# Reading an Interface: A Nanobody against a DUF35 Domain Protein

The target is a DUF35 domain-containing protein from Thermoproteaceae, and the binder is a nanobody of 113 residues. Both the structures and the verdicts on binding below are computed; none has been measured.

Target sequence: MRRVKYFPEVMEIEAYVYTAGPVGTKWLEALESGRLTAAYCPKCGRLYMPPKMYCPHDFQEVTELREVAPLGVVETYTVIHRDFYGEPLKEPRVLAFIKFPGVEGGLIHYVKTDRPRVGMKVRPRWRADRRGLVTDIEYFEEA

Starting binder sequence: QVQLVESGGGLVQPGRSLRLSCAASGYDLSLYNVAWYRQAPGKQRELVASITYSDKTDYADSVKGRFTISRDNGKNTVYLQMNSLKPEDTAVYYCNVLTPEYWGQGTQVTVSS

Predicted starting complex, target first:
Amino acid sequence: MRRVKYFPEVMEIEAYVYTAGPVGTKWLEALESGRLTAAYCPKCGRLYMPPKMYCPHDFQEVTELREVAPLGVVETYTVIHRDFYGEPLKEPRVLAFIKFPGVEGGLIHYVKTDRPRVGMKVRPRWRADRRGLVTDIEYFEEA
Amino acid sequence: QVQLVESGGGLVQPGRSLRLSCAASGYDLSLYNVAWYRQAPGKQRELVASITYSDKTDYADSVKGRFTISRDNGKNTVYLQMNSLKPEDTAVYYCNVLTPEYWGQGTQVTVSS
Repeated sequence: MRRVKYFPEVMEIEAYVYTAGPVGTKWLEALESGRLTAAYCPKCGRLYMPPKMYCPHDFQEVTELREVAPLGVVETYTVIHRDFYGEPLKEPRVLAFIKFPGVEGGLIHYVKTDRPRVGMKVRPRWRADRRGLVTDIEYFEEA
Repeated sequence: QVQLVESGGGLVQPGRSLRLSCAASGYDLSLYNVAWYRQAPGKQRELVASITYSDKTDYADSVKGRFTISRDNGKNTVYLQMNSLKPEDTAVYYCNVLTPEYWGQGTQVTVSS
């Protein structure tokens, strides 16, 4: 029986772009430059990742970004043993929700580790050939 | 758990200067964006100045040119240098690492003749 093929990674990347708007475009440009940023509310100083167009606490429009330290903490994770088509992966992949100091929200991204755990400190490993995509971070690794 | 301690406030005459300190224990402030806020009686707390972990600064319009935020990561401390103080700067000043649960006690600044 032949399986129907899907392109979920393209849709996930495009969904990130659709949620970003103008401040999200700046956010992706910062990633292309190897900088991790968060949306900055000028009224209260709060930081949001992924970027938001309005501060939910102050209803202030958010148009600016600030750099954040590229040291994250794994809040939760799952271990993926099969690809989308059900084929066993050569090595399991760790997909984590990663929080950053002083930032509301976080990132969902892969972590390269054979010992994933909640509270694990991680840092981004950047691609050299960046294109303004979330995948400009190739993976996070234990810091 | 997390402790932020503001200090350096006091009673001063208009035109004088004060330097506020925000010292942390349990935090490595070099990893955080840090901000100073102030709250005058009967008013909402307002952002005064902020500094990123990479030392980029930002200021409220009412204090630009008079206040300077800085950090000393060796002392795990952030400072607010307040020059040319005016009576309208009278407030309790707070520092925060941009999480709403981690307010210090604040330090009172009173500018009065």

## The site

The target offers a mixed surface. Strand residues Y40, G45, R46, L47, E64, R66 and E67 supply a greasy patch flanked by charge, while loops add A69, P70, L71, P101, G102 and E104.

In the starting model, the binder's CDR1 places L31 on A69 and L71, Y32 on P101 and G102, and N33 on L47, with a hydrogen bond from N33 to the backbone of E67. In CDR2, S50 and D58 hydrogen-bond to Y40, D58 also pairs with R66, T52 packs on R66, S54 hydrogen-bonds to E67, and Y53 covers E67 to P70. K56 sits near R66, like charge facing like. L98 in CDR3 meets G45 and L47. From the framework, L47 packs on K43, C44 and G45, and Y37 hydrogen-bonds to the backbone of C44.

Each round below is compared with the parent, the best design so far.

## Round 1: Y53->L + D58->E + L98->V

For the binder in complex with the target, this variant is predicted to be a strongly affinity-reducing change, so the parent stays. In the parent, Y53 and D58 of CDR2 cover E67 to P70 and engage Y40 and R66, while L98 of CDR3 packs on G45 and L47. The variant's modelled pose is too uncertain to read new contacts. Leucine lacks tyrosine's aromatic ring, which may matter on the A69 and P70 surface, but the three substitutions cannot be separated.

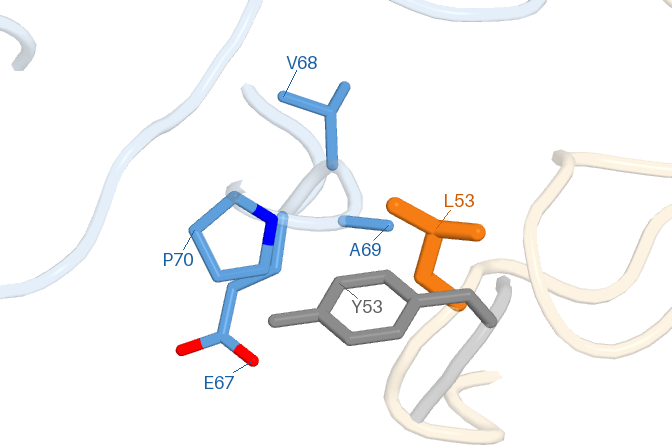
Y53->L beside target residues E67, V68, A69 and P70, with the old side chain gray, the new one orange and the target blue. The close-ups each come from a single predicted structure, whose polar contacts are dashed; only those that persist from model to model count as bonds in the text.

## Round 2: N33->P + S54->V + L98->P

The model suggests that this trio leaves affinity for the target far lower than before, and the parent is kept. N33 in CDR1 had packed on L47 and hydrogen-bonded to the backbone of E67; S54 in CDR2 had hydrogen-bonded to E67; L98 had packed on G45 and L47. No reliable placement replaces them. Valine cannot hydrogen-bond to E67 through its side chain, a plausible part of the cost, though the round isolates nothing.

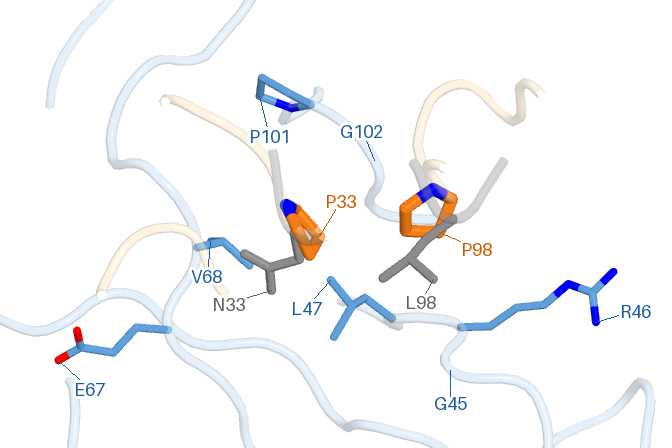
N33->P and L98->P near target residues G45, R46, L47, E67, V68, P101 and G102.

## Round 3: T52->D

If T52->D is introduced, the predicted verdict for binding is improvement, and a large one. The variant becomes the parent. T52, in CDR2, had only packed on R66. D52 keeps that contact and adds a hydrogen bond to the backbone of E67. A negative side chain beside a positive arginine is a likely reason for the gain. Around it, S54 now packs on E67 and K56 on R66, while L31 loses L71 and D58 gives up its salt bridge with R66.

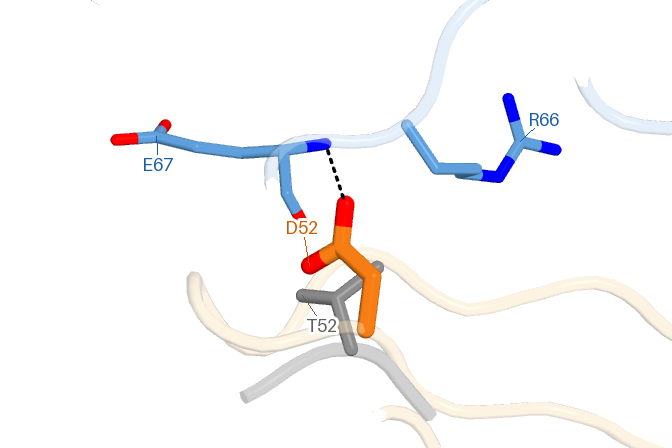
T52->D beside target residues R66 and E67.

## Round 4: N33->T + S54->T

Swapped into the parent, this pair is predicted to impair binding to the target severely, and it is dropped. N33 had packed on L47 and hydrogen-bonded to the backbone of E67, and S54 had packed on E67. The model cannot settle where either threonine goes. Both new side chains are still polar, so polarity alone is probably not enough here; which threonine does the harm remains open.

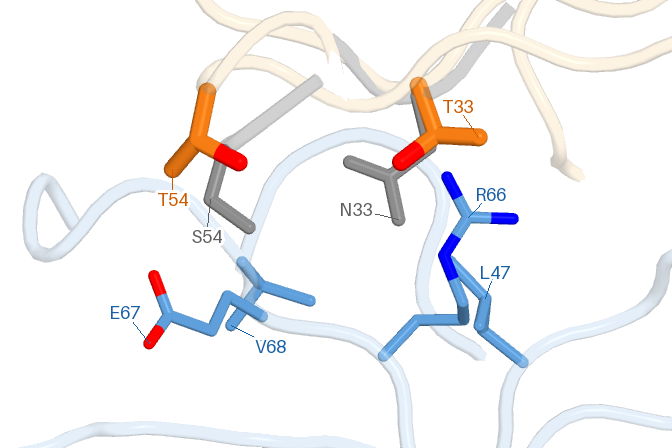
N33->T and S54->T near target residues L47, R66, E67 and V68.

## Round 5: T99->G

The entry for T99->G reads: binder likely far looser than the parent, which therefore stands. T99 lies in CDR3 and has no steady contact with the target. G99 makes only glancing contact with G45, R46 and G102. Nothing visible at the interface is lost, so the contacts do not explain so large a predicted drop.

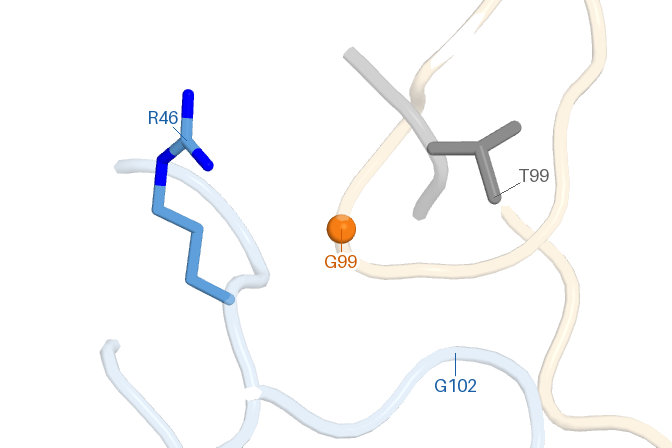
T99->G near target residues R46 and G102.

## Round 6: P100->E

Carrying P100->E, the binder is expected to attach to the target with about equal firmness, and the parent is retained. P100, also in CDR3, has no steady target contact, and neither does E100. A side chain that does not reach the target has little direct means of changing the fit, which agrees with the flat prediction.

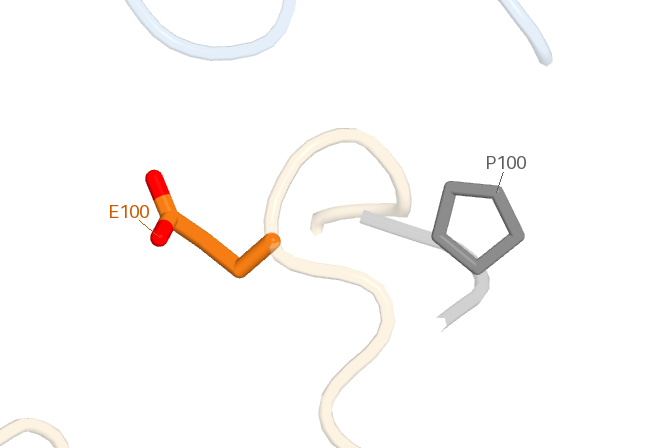
P100->E in CDR3, with no target residue close enough to be drawn.

## Round 7: S54->T + D58->H + L98->P

For the binder in complex with the target, this combination is predicted to be a markedly affinity-reducing change, and it is not carried forward. T54 still packs on E67, and P98 packs on G45 and R46 where L98 had touched G45 alone. T99 even gains a hydrogen bond to E104. But H58 trades D58's hold on Y40 for contacts with R66, and D52 loses its contacts with both R66 and E67. Removing an acid beside R66 is a likely cost, though the three changes arrive together.

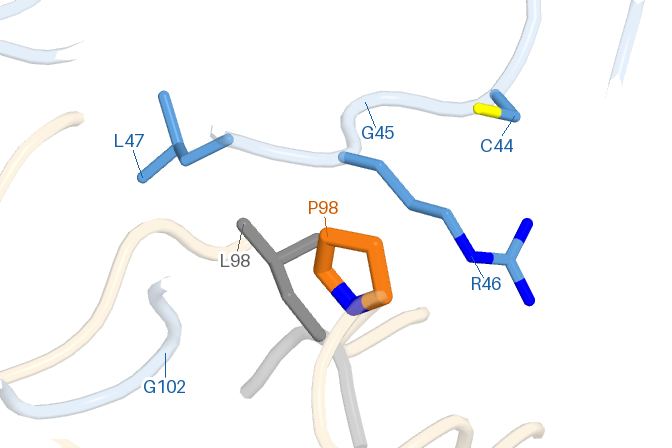
L98->P near target residues C44, G45, R46, L47 and G102.

## Round 8: D52->L + S54->G + D58->S

The model suggests that these changes leave affinity far lower than before, and the parent remains. L52 packs on Y40, L47 and R66 but loses D52's hydrogen bond to the backbone of E67. G54 no longer holds E67, and S58 only grazes Y40 and R66, where D58 had bonded to and packed on Y40. Two negative charges vanish near R66, a probable penalty that extra greasy contact does not repay.

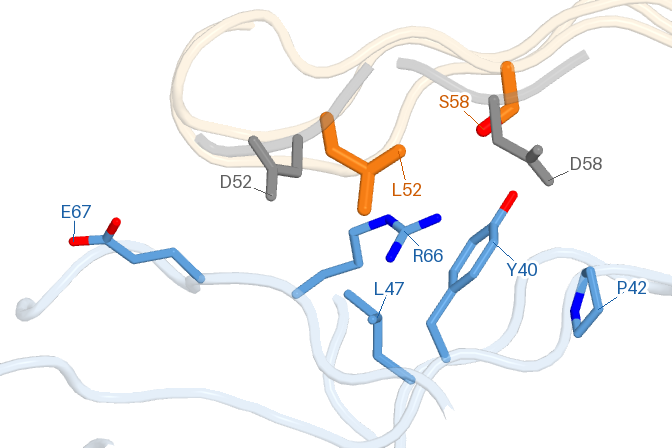
D52->L and D58->S near target residues Y40, P42, L47, R66 and E67.

## Round 9: L31->F

If L31->F is introduced, the predicted verdict is impairment, and a heavy one; the parent stays. L31, in CDR1, packs on A69. F31 keeps that contact and adds L71. The contact list therefore looks slightly richer, and it does not account for the result. Phenylalanine's greater bulk may fit poorly here, but that is only a guess.

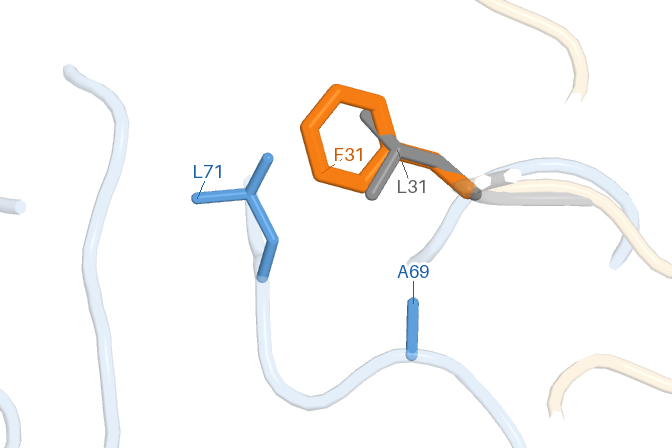
L31->F beside target residues A69 and L71.

## Round 10: Y32->F + Y53->F

Swapped into the parent, this double substitution is predicted to weaken binding to the target greatly, so it goes no further. Y32 in CDR1 had packed on P101, and Y53 in CDR2 on E67, V68, A69 and P70. The variant has no dependable pose. Each change removes just one hydroxyl and keeps the ring, which hints that at least one hydroxyl matters, although no hydrogen bond from either tyrosine to the target appears in the parent.

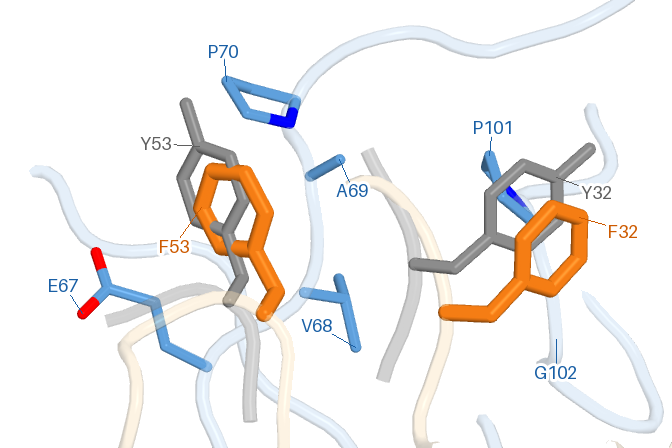
Y53->F and Y32->F near target residues E67, V68, A69, P70, P101 and G102.

## Round 11: L31->T + Y53->I + S54->A

The entry for this trio: binder likely much looser than the parent, which is kept. T31 merely skims A69, L71 and P101, where L31 had packed on A69. I53 holds E67, V68 and A69 but loses P70, and A54 still packs on E67. Smaller or less greasy side chains probably cover the A69 to P70 loop less well, but the shares of blame cannot be assigned.

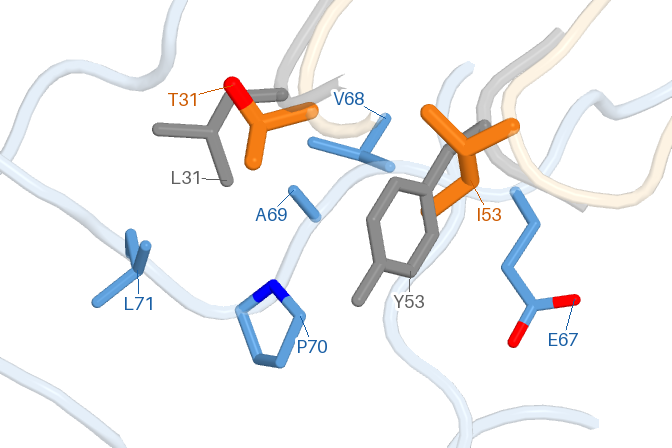
Y53->I and L31->T near target residues E67, V68, A69, P70 and L71.

## Round 12: D52->E

Carrying D52->E, the binder is expected to attach to the target far less firmly, and D52 stays in the parent. E52 retains the packing on R66 and the hydrogen bond to the backbone of E67, and even gains a salt bridge with R66. Nearby, however, K56 loses R66 and D58 loses Y40. The charge is unchanged, so the longer side chain is the likely culprit, perhaps by displacing its neighbors.

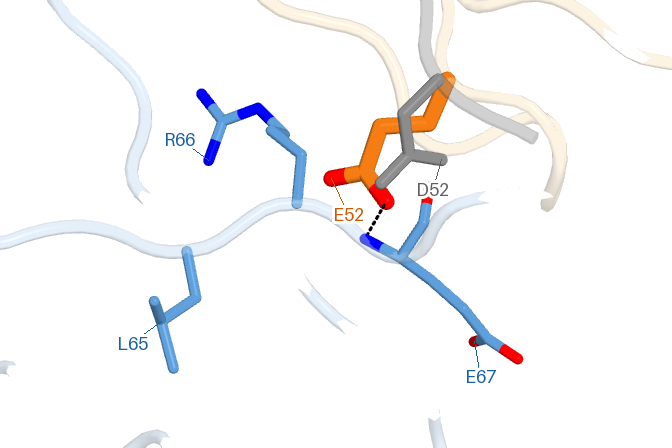
D52->E beside target residues L65, R66 and E67.

## Round 13: N33->L + D55->G + L98->P

For the binder in complex with the target, this set is predicted to be an affinity-enhancing change, and it becomes the parent. L33 gives up N33's hydrogen bond to the backbone of E67 but packs on Y40, G45 and L47. P98 packs on G45 and R46. Position 55, in CDR2, has no steady target contact before or after. D52 exchanges its bond to the E67 backbone for a salt bridge with R66, and T99 gains a hydrogen bond to E104. Leucine's greasy side chain suits L47, a reasonable source of the gain, but the three substitutions are not separated.

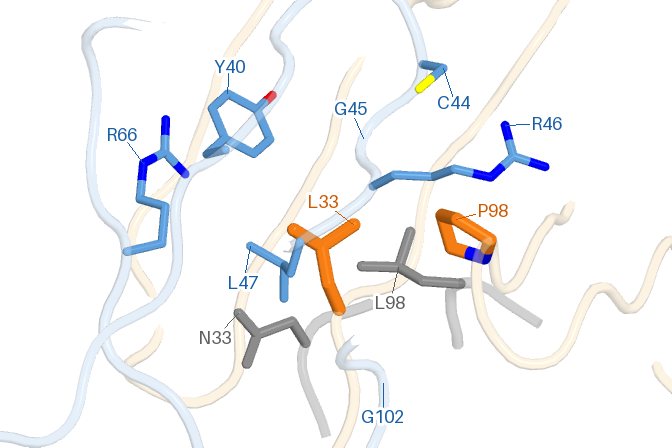
N33->L and L98->P near target residues Y40, C44, G45, R46, L47, R66 and G102.

## Round 14: L33->H + P98->Q

The model suggests that this pair leaves affinity lower than before, and the parent holds. H33 packs on Y40, L47 and R66, losing G45. Q98 shifts from G45 and R46 to L47 and G102. D52 loses its salt bridge with R66, though it regains the hydrogen bond to the E67 backbone, and T99 loses E104. Both new side chains are more polar, probably a poorer match for L47.

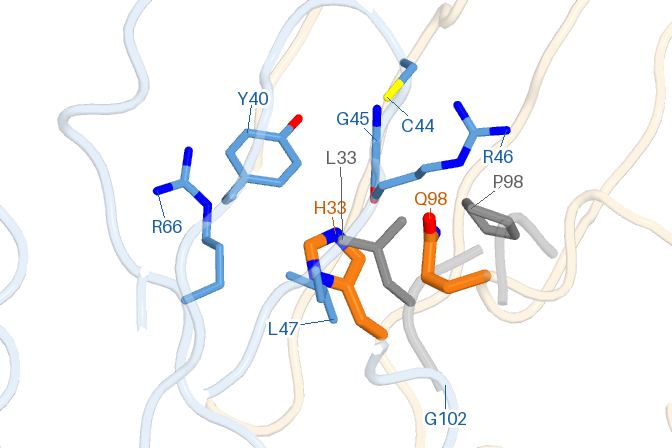
L33->H and P98->Q near target residues Y40, C44, G45, R46, L47, R66 and G102.

## Round 15: S50->Y + D52->V

If this pair is introduced, the predicted verdict is severe impairment, so the parent is unchanged. S50 had hydrogen-bonded to Y40, and D52 had packed on and paired with R66. The new pose is not trustworthy. Valine carries no charge to answer R66, and tyrosine is much bulkier than serine; either could contribute.

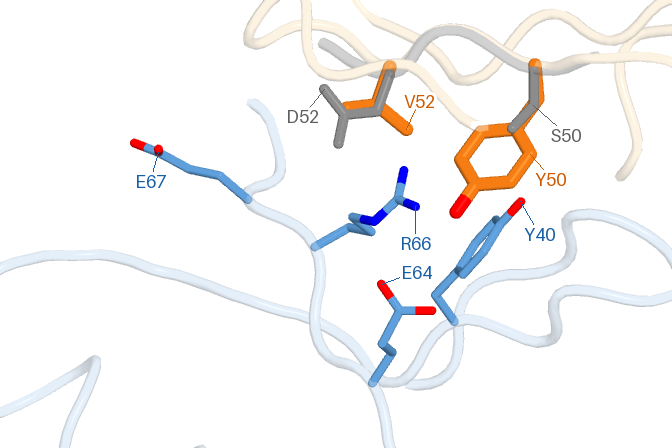
D52->V and S50->Y near target residues Y40, E64, R66 and E67.

## Round 16: T99->G + P100->E

Swapped into the parent, this CDR3 pair is predicted to strengthen binding to the target, and it is carried forward. G99 only brushes R46 and E104, where T99 had packed on G102 and E104 and hydrogen-bonded to E104. E100 has no steady contact. L33 also loses G45, and the binder's E101 loses its salt bridge with R46. The contacts thus do not explain the gain. Tried singly in an earlier parent, T99->G scored poorly and P100->E was neutral, so the effect appears to depend on the surrounding sequence or on the pairing.

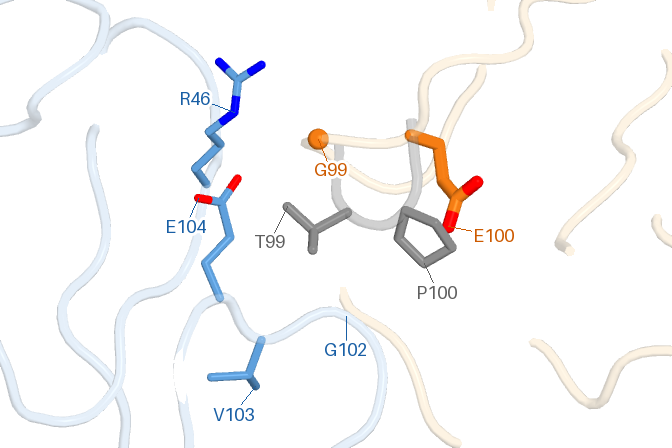
T99->G and P100->E near target residues R46, G102, V103 and E104.

## The resulting design

The best design overall is the variant from round 16, which is predicted to bind far more tightly than the start. It carries N33->L, T52->D, D55->G, L98->P, T99->G and P100->E.

Final binder sequence: QVQLVESGGGLVQPGRSLRLSCAASGYDLSLYLVAWYRQAPGKQRELVASIDYSGKTDYADSVKGRFTISRDNGKNTVYLQMNSLKPEDTAVYYCNVPGEEYWGQGTQVTVSS

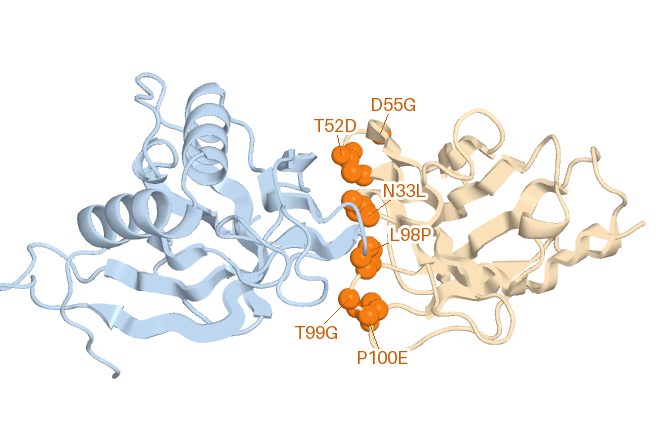
The whole final complex, with the target pale blue, the binder pale orange and the side chains that differ from the start shown as orange spheres.

## What this target wants from a binder

The predictions favor a short acid at position 52, facing R66. This is the clearest lesson, because T52->D and D52->E were each tried alone: the charge helps, but the extra length of glutamate does not. Uncharged L52 and V52 also fared badly, though in company.

At position 33, the predictions favor a greasy leucine against Y40 and L47; proline, threonine and histidine all appeared in losing sets. Leucine is also preferred at 31, over A69, where phenylalanine alone was costly. Tyrosine is favored at 53, across E67 to P70, since leucine, phenylalanine and isoleucine all came with losses, always alongside other changes. With the same caution, serine at 54 and aspartate at 58 are best left alone, the latter for its hold on Y40. S50, also bonded to Y40, was tested only once, in a pair.

CDR3 calls for more reserve. Proline at 98 belongs to the best design yet also appeared in losing sets, and glycine at 99 was predicted to hurt in one background and to be part of a gain in another. Changes there are best judged together, in the sequence that will carry them. What to avoid, on these predictions, is removing the acids that face R66 and Y40, trimming the aromatic cover over A69 and P70, and assuming that more contacts mean tighter binding.